# Mutating an antibody Fv against a bacterial transcriptional regulator

The surface this antibody covers is made of helices and the loops next to them. It includes a helical stretch rich in charged side chains, a short loop with exposed backbone, and a neighboring patch where leucine and alanine sit among polar residues. It belongs to a bacterial protein, the anaerobic benzoate catabolism transcriptional regulator.

Target sequence: MSIESKSILDIFARNVKKRRNELGISQEKLAELSGLHRTYIGMIERSEKNITLLNIQKISKALNVEISTLLKEE

Starting Fv: VH: QVQLVQSGAEVKKPGASVKVSCKASGYTFTEHALHWVRQAPGQGLEWMGRILPDDGDTKYAPRLQDRVTMTRDTSTSTVYMELSSLRSEDTAVYYCARPTESGDGGLAYWGQGTTVTVSS VL: DVVMTQSPLSLPVTLGQPASISCKSSQSLLLVKGIIVLNWFQQRPGQSPRRLIYEASKRDSGVPDRFSGSGSGTDFTLKISRVEAEDVGVYYCMQMLASPVTFGQGTRLEIK

Backbone model:
């Protein structure tokens, strides 16, 4: 990924981490709430996984935010 | 043991600024958000905002966003809250607070509070 | 903003008698998997707040079992089965599900 552009994976990772911390929940708790494995959550937050659209939806519901919020560059 | 130790009491005049510190210990400083909550005399609790110490990302209560700034120093594991253009209604005890390690939400660890008095 | 409304705001209680505090939220605090994101705090005179209850009904570590929480998406109750002198203070409900974080107005518990 170039320094001049952020990947959608980096944007998603940052927004997931920010929202998770706003709620005060751990990666383990997010995994439990989303029905995903903790290792997968860790990989997502490190931008190491090309996440599926359905898994984005699971995470957005677990974090109680719109999918669009997690994909928006700030 | 998680501890949040805050700076001492401050007396300020209207129009000045105040900067309160919160030194964290007993955990990895960058792993948890730190929140600021204030309480005017005889009143309830008001959330001011939070900072993520890892990258310094902040979110402020809309009522205060024009006057509040939160920063951190990772080398000293310390968060700062600065409130500018002080008014008499800013007289309060200011607390820093942190969620649990278990990640169950909420604010389980609280500093001892810092009294800020704004008087002419 | 999610408005958190407590009642009563002042609660005089006789030692050894039960106490009940209500908190209502303007929006549901229900998350996936039936989790309710609602906290209760106790603030004794001159002290910082102390968390009593998380997820509406779970006691925090070290909290006496005379404290219990219950409720559904918008209506919550904190109960003290037998009030003791050390229970004097102000009790707050809080939500962190929506930004900004908001608290109830507080309920001041006193011994009559």
């Amino acid at each position: 990924m170039s320094i001049e552009s952020k990947s959608i994976l980096d944007i998603f990772a940052r927004n997931v981490k920010k929202r998770r911390n706003e709620l005060g929940i751990s990666q383990e708790k997010l995994a439990e709430l989303s029905g995903l494995h903790r290792t997968y959550i860790g990989m997502i937050e490190r931008s190491e996984k090309n996440i599926t659209l359905l898994n984005i939806q699971k995470i957005s519901k677990a974090l109680n935010v719109e999918i669009s919020t997690l994909l928006k560059e700030e | 043991q998680v501890q949040l130790v805050q700076s001492g009491a401050e007396v300020k005049k209207p129009g000045a600024s105040v900067k309160v510190s919160c030194k964290a210990s007993g955990y990895t400083f960058t792993e948890h958000a730190l929140h600021w909550v204030r309480q005017a005399p005889g009143q309830g609790l008001e959330w001011m905002g939070r900072i993520l110490p890892d990258d310094g990302d902040t979110k402020y209560a809309p009522r205060l966003q024009d006057r509040v700034t939160m920063t951190r120093d990772t080398s000293t594991s310390t968060v700062y809250m600065e409130l500018s253009s002080l008014r008499s209604e800013d007289t309060a005890v200011y607390y820093c607070a942190r969620p649990t390690e278990s990640g169950d939400g909420g604010l389980a660890y609280w500093g001892q509070g810092t009294t800020v008095t704004v008087s002419s | 903003d999610v408005v958190m409304t407590q009642s009563p705001l002042s609660l005089p209680v006789t030692l050894g008698q039960p106490a009940s505090i209500s908190c209502k939220s303007s929006q549901s605090l229900l998350l996936v998997k039936g989790i309710i994101v609602l906290n209760w705090f106790q603030q004794r005179p001159g002290q910082s707040p102390r968390r009593l209850i998380y997820e509406a009904s779970k006691r925090d570590s070290g909290v006496p079992d005379r404290f219990s929480g219950s409720g559904s998406g918008t209506d919550f109750t904190l109960k003290i089965s037998r009030v003791e002198a050390e229970d004097v203070g102000v009790y707050y409900c809080m939500q962190m599900l929506a930004s900004p974080v908001t608290f109830g107005q507080g309920t001041r518990l006193e011994i009559k």

HC and LC mark the antibody's heavy and light chains, and numbering is sequential along each chain, not by an antibody scheme. Every structure and every change in binding here is predicted, not measured. Each mutant is built on the best design so far, called the reference, and compared with it.

## 1. HC L52H/D54E

Both positions are in CDR-H2, where L52 rests against target K18 and D54 forms a salt bridge with target K17. With L52H/D54E, the antibody is expected to bind less tightly, so the starting design remains the reference.

E54 keeps the salt bridge, H52 trades the K18 contact for a hydrogen bond to target N21, and HC D104 gains a backbone hydrogen bond with target G24. The new bonds may not repay the loss of leucine against the lysine's hydrocarbon stem, but the longer glutamate could also be responsible.

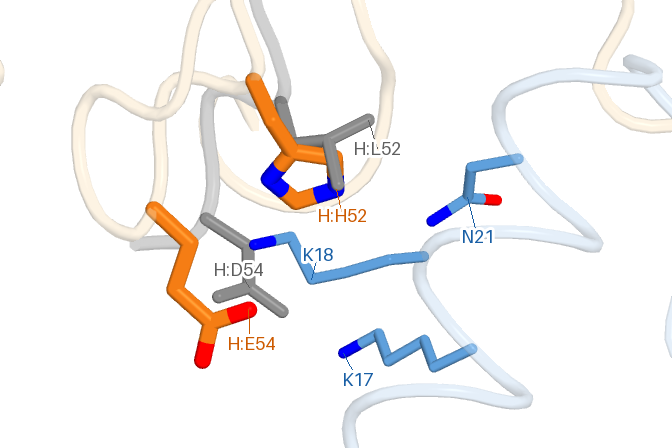
HC L52H/D54E with target K17, K18 and N21; old side chains are gray, new ones orange and target residues blue. In every panel, a dashed line is a polar contact in that particular model; the text counts only contacts that most of the models share.

## 2. LC M96R

M96 in CDR-L3 makes a hydrophobic contact with target L23. The modeled complex suggests that M96R loosens binding relative to the reference, and methionine stays.

The arginine only grazes target N21, E22, L23 and G24. It probably gives up nonpolar packing while bringing in a charge that finds no salt bridge.

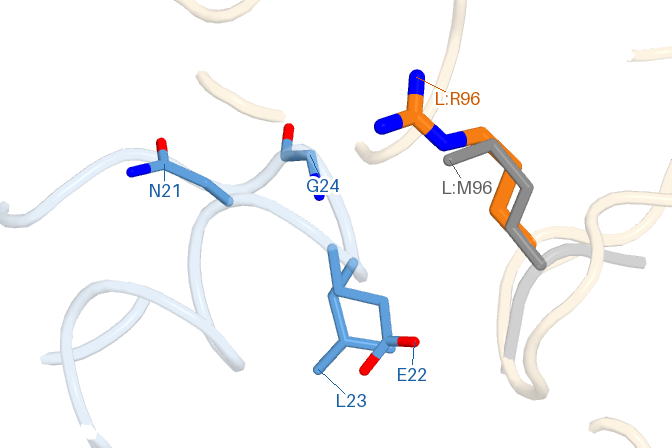
LC M96R with target N21, E22, L23 and G24.

## 3. HC D55E

D55 in CDR-H2 makes only glancing contact with target K18. For D55E, predicted binding is essentially unchanged, and the mutation is not kept.

Glutamate brushes target R14 and K18 without engaging either firmly. The same charge on a slightly longer arm seems to matter little here.

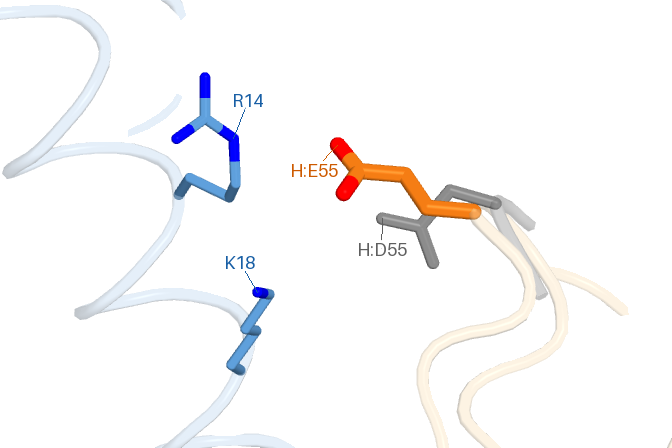
HC D55E with target R14 and K18.

## 4. LC A98Y

A98 in CDR-L3 has no consistent contact with the target. The A98Y mutant may well bind more tightly than the reference, according to the prediction, and it becomes the new reference.

The tyrosine just reaches target N64. A large ring might cover the rim of the interface or steady its own loop, but so light a contact does not fully explain the gain.

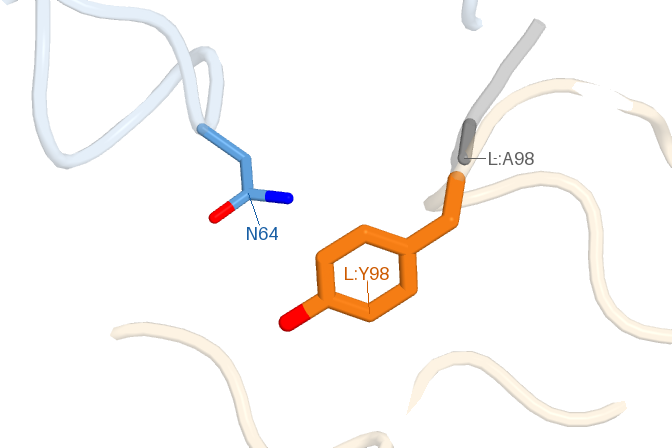
LC A98Y with target N64.

## 5. HC A33Y

A33 in CDR-H1 sits just within reach of target N21 and E22. With A33Y, binding is expected to be weaker, so alanine is retained.

The tyrosine presses against both residues, but HC L52 loses its contact with target K18. The ring likely crowds an already occupied space, making its contacts at a neighbor's expense.

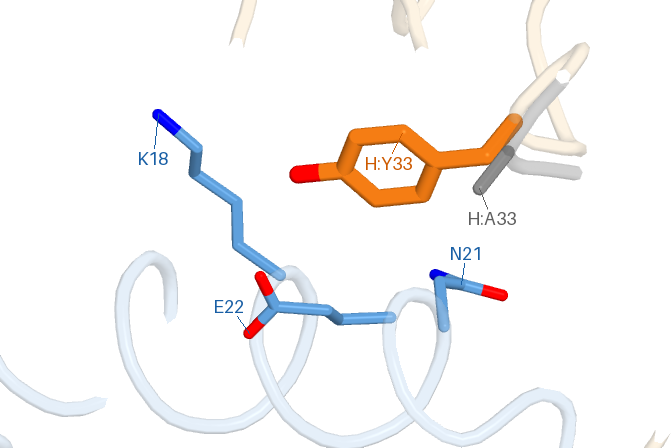
HC A33Y with target K18, N21 and E22.

## 6. HC L52V/LC L97I

HC L52 lies against target K18. LC L97, in CDR-L3, contacts target N64 and hydrogen-bonds through its backbone to target R19. The model suggests that the pair of mutations loosens binding greatly, and neither is kept.

All of those interactions survive, so the contacts do not explain the loss. Valine and isoleucine both branch at the beta carbon, which could strain loops shaped around leucine. Either mutation, or both, could be at fault.

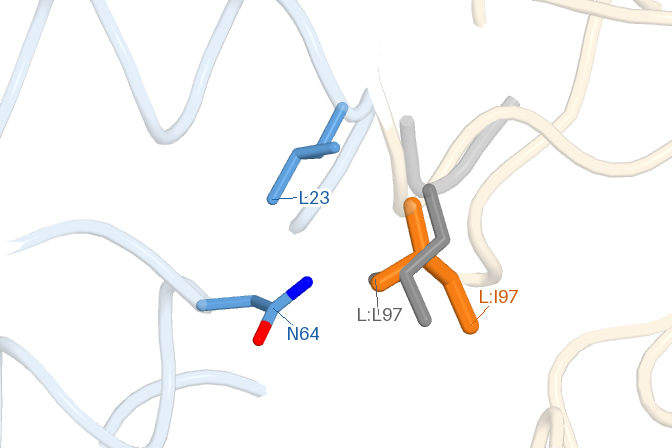
LC L97I with target L23 and N64.

## 7. HC G103A/LC L97I

HC G103 in CDR-H3 skims target G24, I25, S26 and K29, while LC L97 meets target R19 and N64. For this combination, predicted binding deteriorates sharply, and the reference stands.

The mutant cannot be placed reliably on the target, so there are no new contacts to interpret. L97I is a suspect because it appears in two large losses, but an added methyl group at a glycine so near the target could also be disruptive.

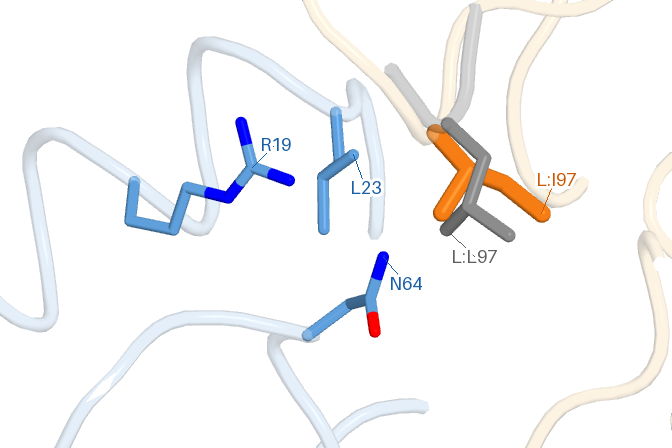
LC L97I with target R19, L23 and N64.

## 8. LC G34D

G34 in CDR-L1 makes no lasting contact with the target. Taken alone, G34D is predicted to bind about as tightly as the reference, and it is not carried forward.

The aspartate finds no partner either, which probably explains why it is tolerated. LC Y98 settles against target N64, with no evident net benefit.

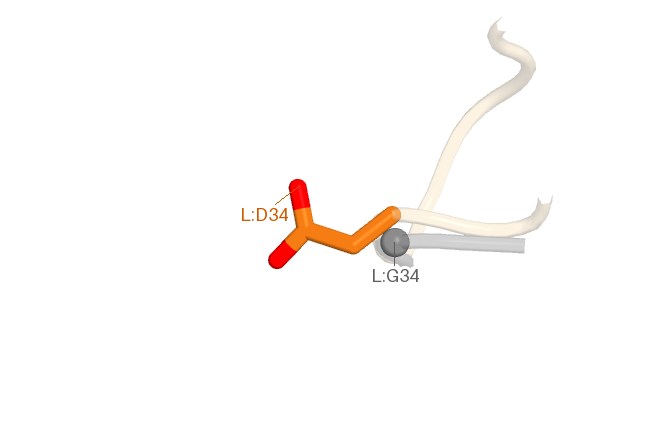
LC G34D, with no target residue near enough to draw.

## 9. LC V32P

V32 in CDR-L1 nestles against target L33, K61 and A62. With V32P, the antibody is expected to bind more tightly, and the mutation joins LC A98Y in the reference.

Proline keeps the K61 and A62 contacts but gives up L33. Meanwhile LC I35 gains contact with target E32, and LC Y98 with target N64. Proline restricts the backbone, so it may hold CDR-L1 in a shape that suits this surface while still offering a nonpolar face.

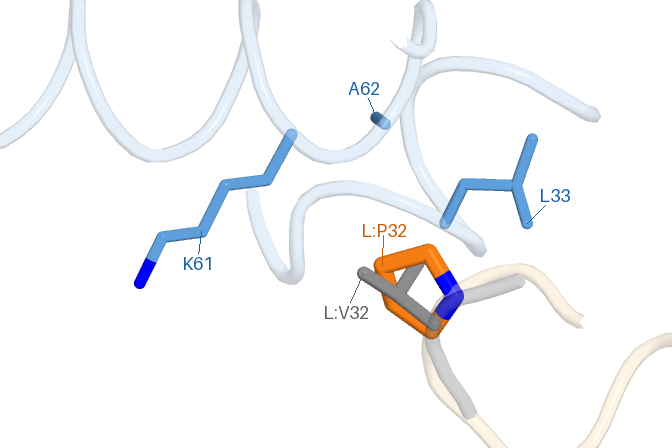
LC V32P with target L33, K61 and A62.

## 10. LC L97K

L97 contacts target N64 and makes its backbone hydrogen bond to target R19. The modeled complex points to looser binding with L97K, so leucine stays.

Lysine preserves both interactions, and HC K59 adds packing against target E22, but LC L31 and Y98 both lose their hold on N64. Leucine may help organize these neighbors. A positive charge near R19 could be a further cost.

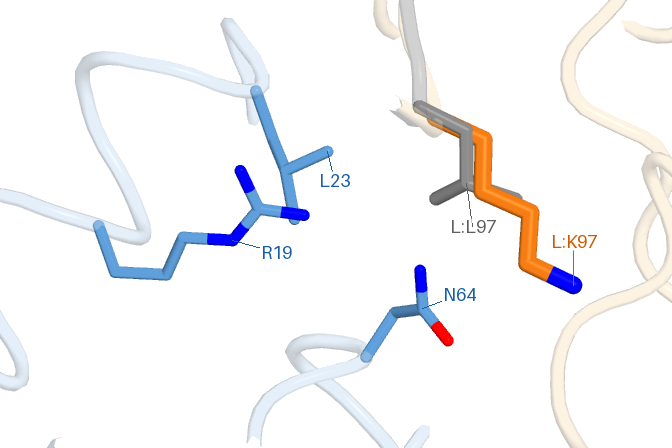
LC L97K with target R19, L23 and N64.

## 11. LC I35V

I35 in CDR-L1 lies across target E32 and L33. For I35V, computed binding holds about level with the reference, which keeps isoleucine.

Valine, one carbon smaller, retains L33 and lets go of E32. That suggests the E32 contact is worth little, and is unlikely to be the main benefit of LC V32P.

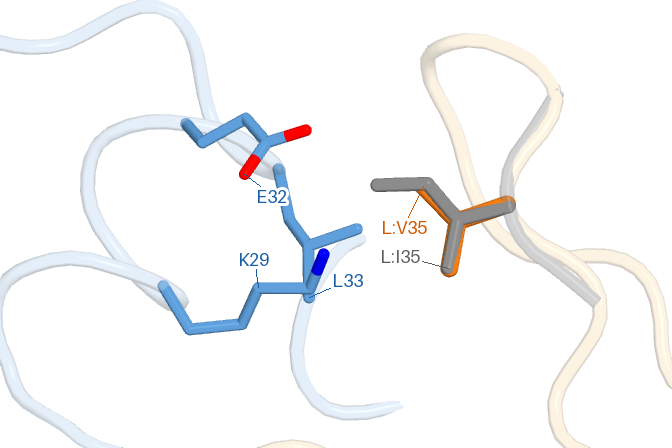
LC I35V with target K29, E32 and L33.

## 12. LC L97F

Here an aromatic ring replaces the leucine that meets target R19 and N64. Going by the prediction, the L97F mutant may well bind less tightly than the reference, and it is set aside.

Phenylalanine keeps both interactions and adds target L23. However, LC L31 loses target N64, LC P32 loses target A62, and the salt bridge from HC D54 to target K17 breaks. HC K59 also ends up near the like-charged target R19. Changes across both chains suggest that the ring shifts how the whole Fv sits.

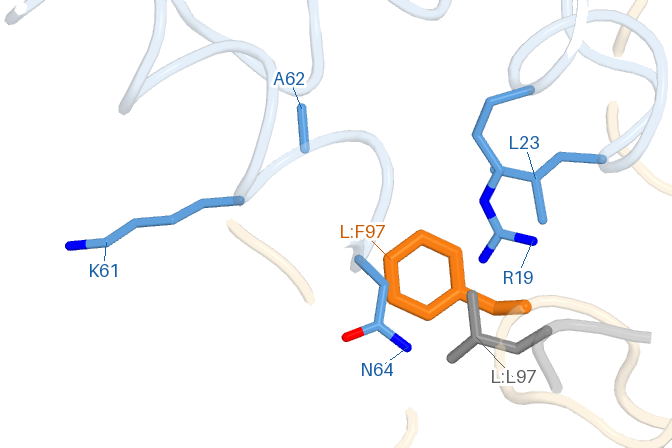
LC L97F with target R19, L23, K61, A62 and N64.

## 13. HC S102I

S102 in CDR-H3 makes a backbone hydrogen bond to target S26. With S102I, the antibody is expected to bind about as tightly as before, and the reference is unchanged.

Isoleucine makes the same bond, which is probably why the swap is tolerated. Elsewhere, HC R50 loses its packing against target E22 at no apparent net cost.

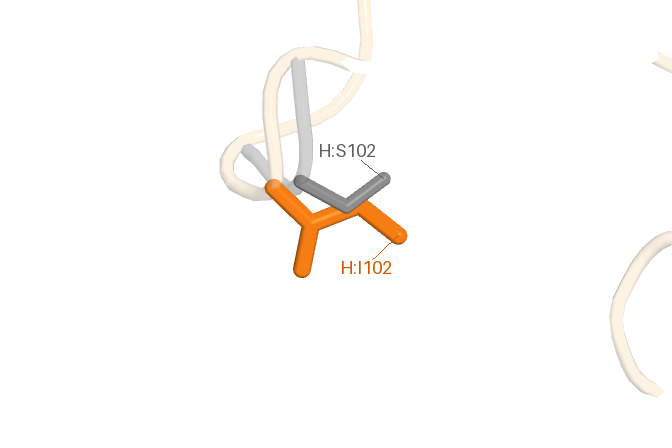
HC S102I, with no target residue close enough to show.

## 14. HC G103L

G103 lightly touches target G24, I25, S26 and K29. The model suggests that G103L makes binding much looser, so glycine is kept.

Leucine manages only marginal contact with I25 and K29, and LC I35 loses target E32. CDR-H3 likely needs glycine's small size or unusual backbone angles to approach the target loop. That would also fit the result with G103A, although that mutation is only seen alongside LC L97I.

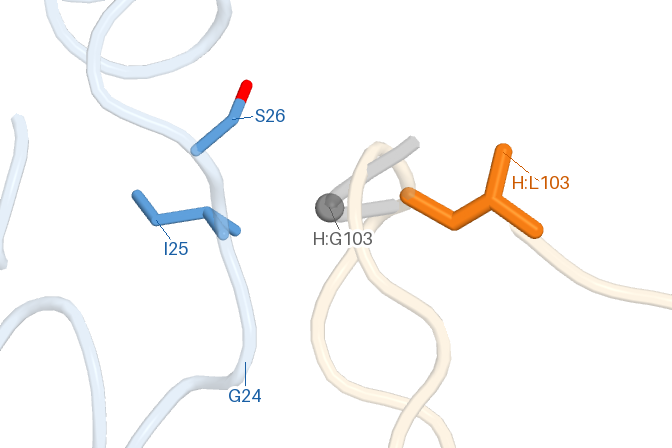
HC G103L with target G24, I25 and S26.

## 15. HC S102K

This mutation puts a long, charged side chain on the residue whose backbone bonds to target S26. For S102K, predicted binding stays about where it is, and serine remains.

The hydrogen bond persists, while LC Y98 slips off target N64. Serine, isoleucine and lysine all fare similarly, so this position appears to contribute mainly through its backbone.

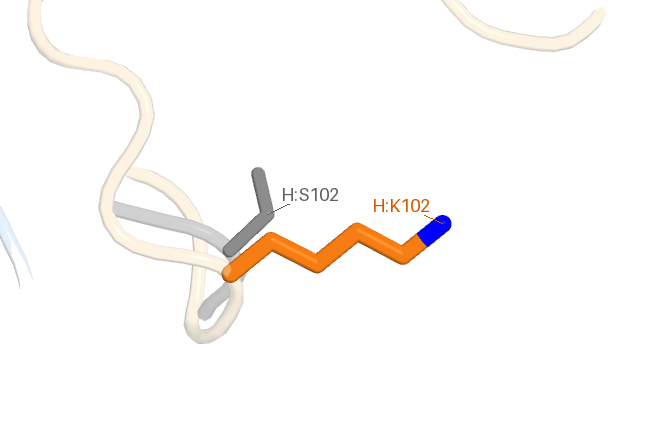
HC S102K, with no target residue within drawing range.

## 16. HC L107I/LC M96I

HC L107 in CDR-H3 has no persistent target contact, and LC M96 rests on target L23. As modeled, this double mutant may well bind more tightly than the reference, and both mutations are carried forward.

LC I96 keeps the L23 contact, and HC I107 still does not engage the target. Its neighbor HC G106 gains a backbone-to-backbone hydrogen bond with L23, while packing is lost between HC R50 and target E22 and between LC L97 and target N64. I107 may reposition CDR-H3, or I96 may give L23 a less flexible hydrophobic partner. Neither is tested alone, so the credit belongs to the pair.

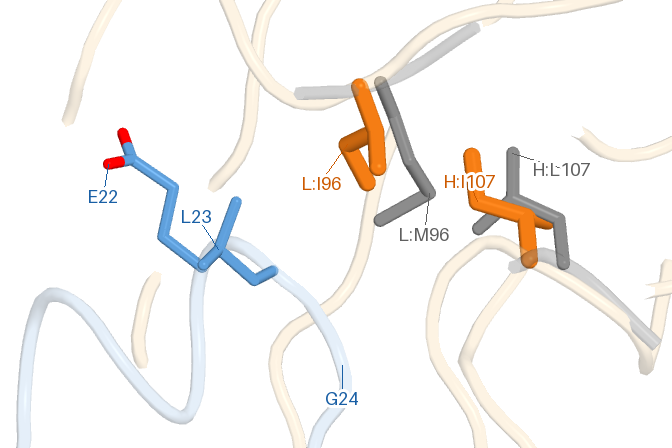
HC L107I/LC M96I with target E22, L23 and G24.

## 17. HC D55N

In the current reference, D55 forms a salt bridge with target K18. With D55N, binding is expected to be about as tight, and aspartate stays.

Asparagine makes no stable contact with the target, so the bridge seems dispensable. HC D57 also pairs with K18 in the reference and may make a second acid redundant.

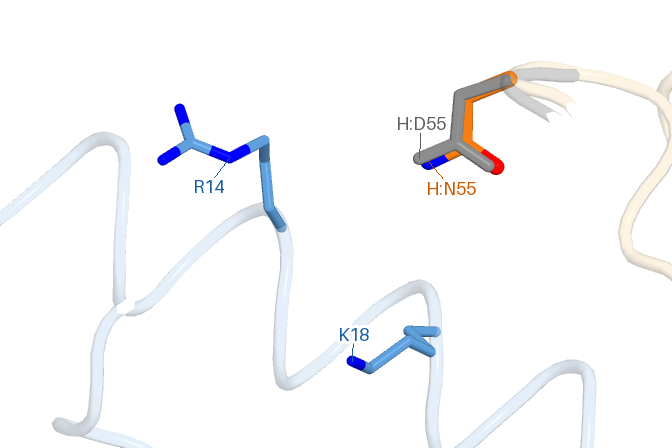
HC D55N with target R14 and K18.

## The best design and what this target favors

The best design carries HC L107I and LC V32P/M96I/A98Y. It is predicted to bind far more tightly than the starting Fv, and its interface is modeled with confidence.

Final Fv: VH: QVQLVQSGAEVKKPGASVKVSCKASGYTFTEHALHWVRQAPGQGLEWMGRILPDDGDTKYAPRLQDRVTMTRDTSTSTVYMELSSLRSEDTAVYYCARPTESGDGGIAYWGQGTTVTVSS VL: DVVMTQSPLSLPVTLGQPASISCKSSQSLLLPKGIIVLNWFQQRPGQSPRRLIYEASKRDSGVPDRFSGSGSGTDFTLKISRVEAEDVGVYYCMQILYSPVTFGQGTRLEIK

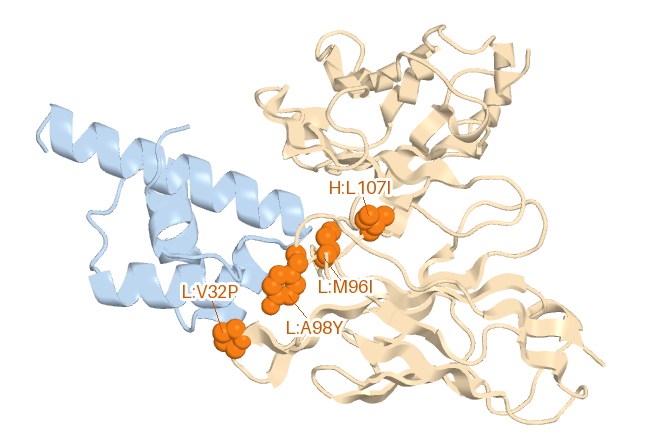
The final complex, with the target pale blue, the antibody pale orange and side chains that differ from the start as orange spheres.

Along the charged helix, the favored design supplies complementary charges: HC D54 for target K17, HC D57 for target K18, and HC R50 and K59 for target E22. LC E55 pairs with target K29 nearby. These pairings come from the modeled structure and are not tested individually. Leucine is the safest choice at HC 52, though its replacements appear only in double mutants, and alanine is preferred to tyrosine at HC 33.

From target L23 to S26, the predictions favor a close backbone fit, with hydrogen bonds from HC S102, G103, G105 and G106. The side chain at HC 102 can vary, but HC 103 is best left as glycine.

On the light chain, they favor proline at 32 against target K61 and A62, tyrosine at 98, and leucine at 97 beside target R19. Target L23 is best met by a nonpolar residue at LC 96, with isoleucine doing well in combination with HC L107I. LC L31, K33 and I35 cover target L33, and valine serves equally at LC 35. The changes tried at LC 34 and HC 55 make little difference.

The predictions argue against positive charge at LC 96 or 97, bulk at HC 103, and the aromatic rings tried at HC 33 and LC 97, which gain contacts of their own while other parts of the interface lose theirs.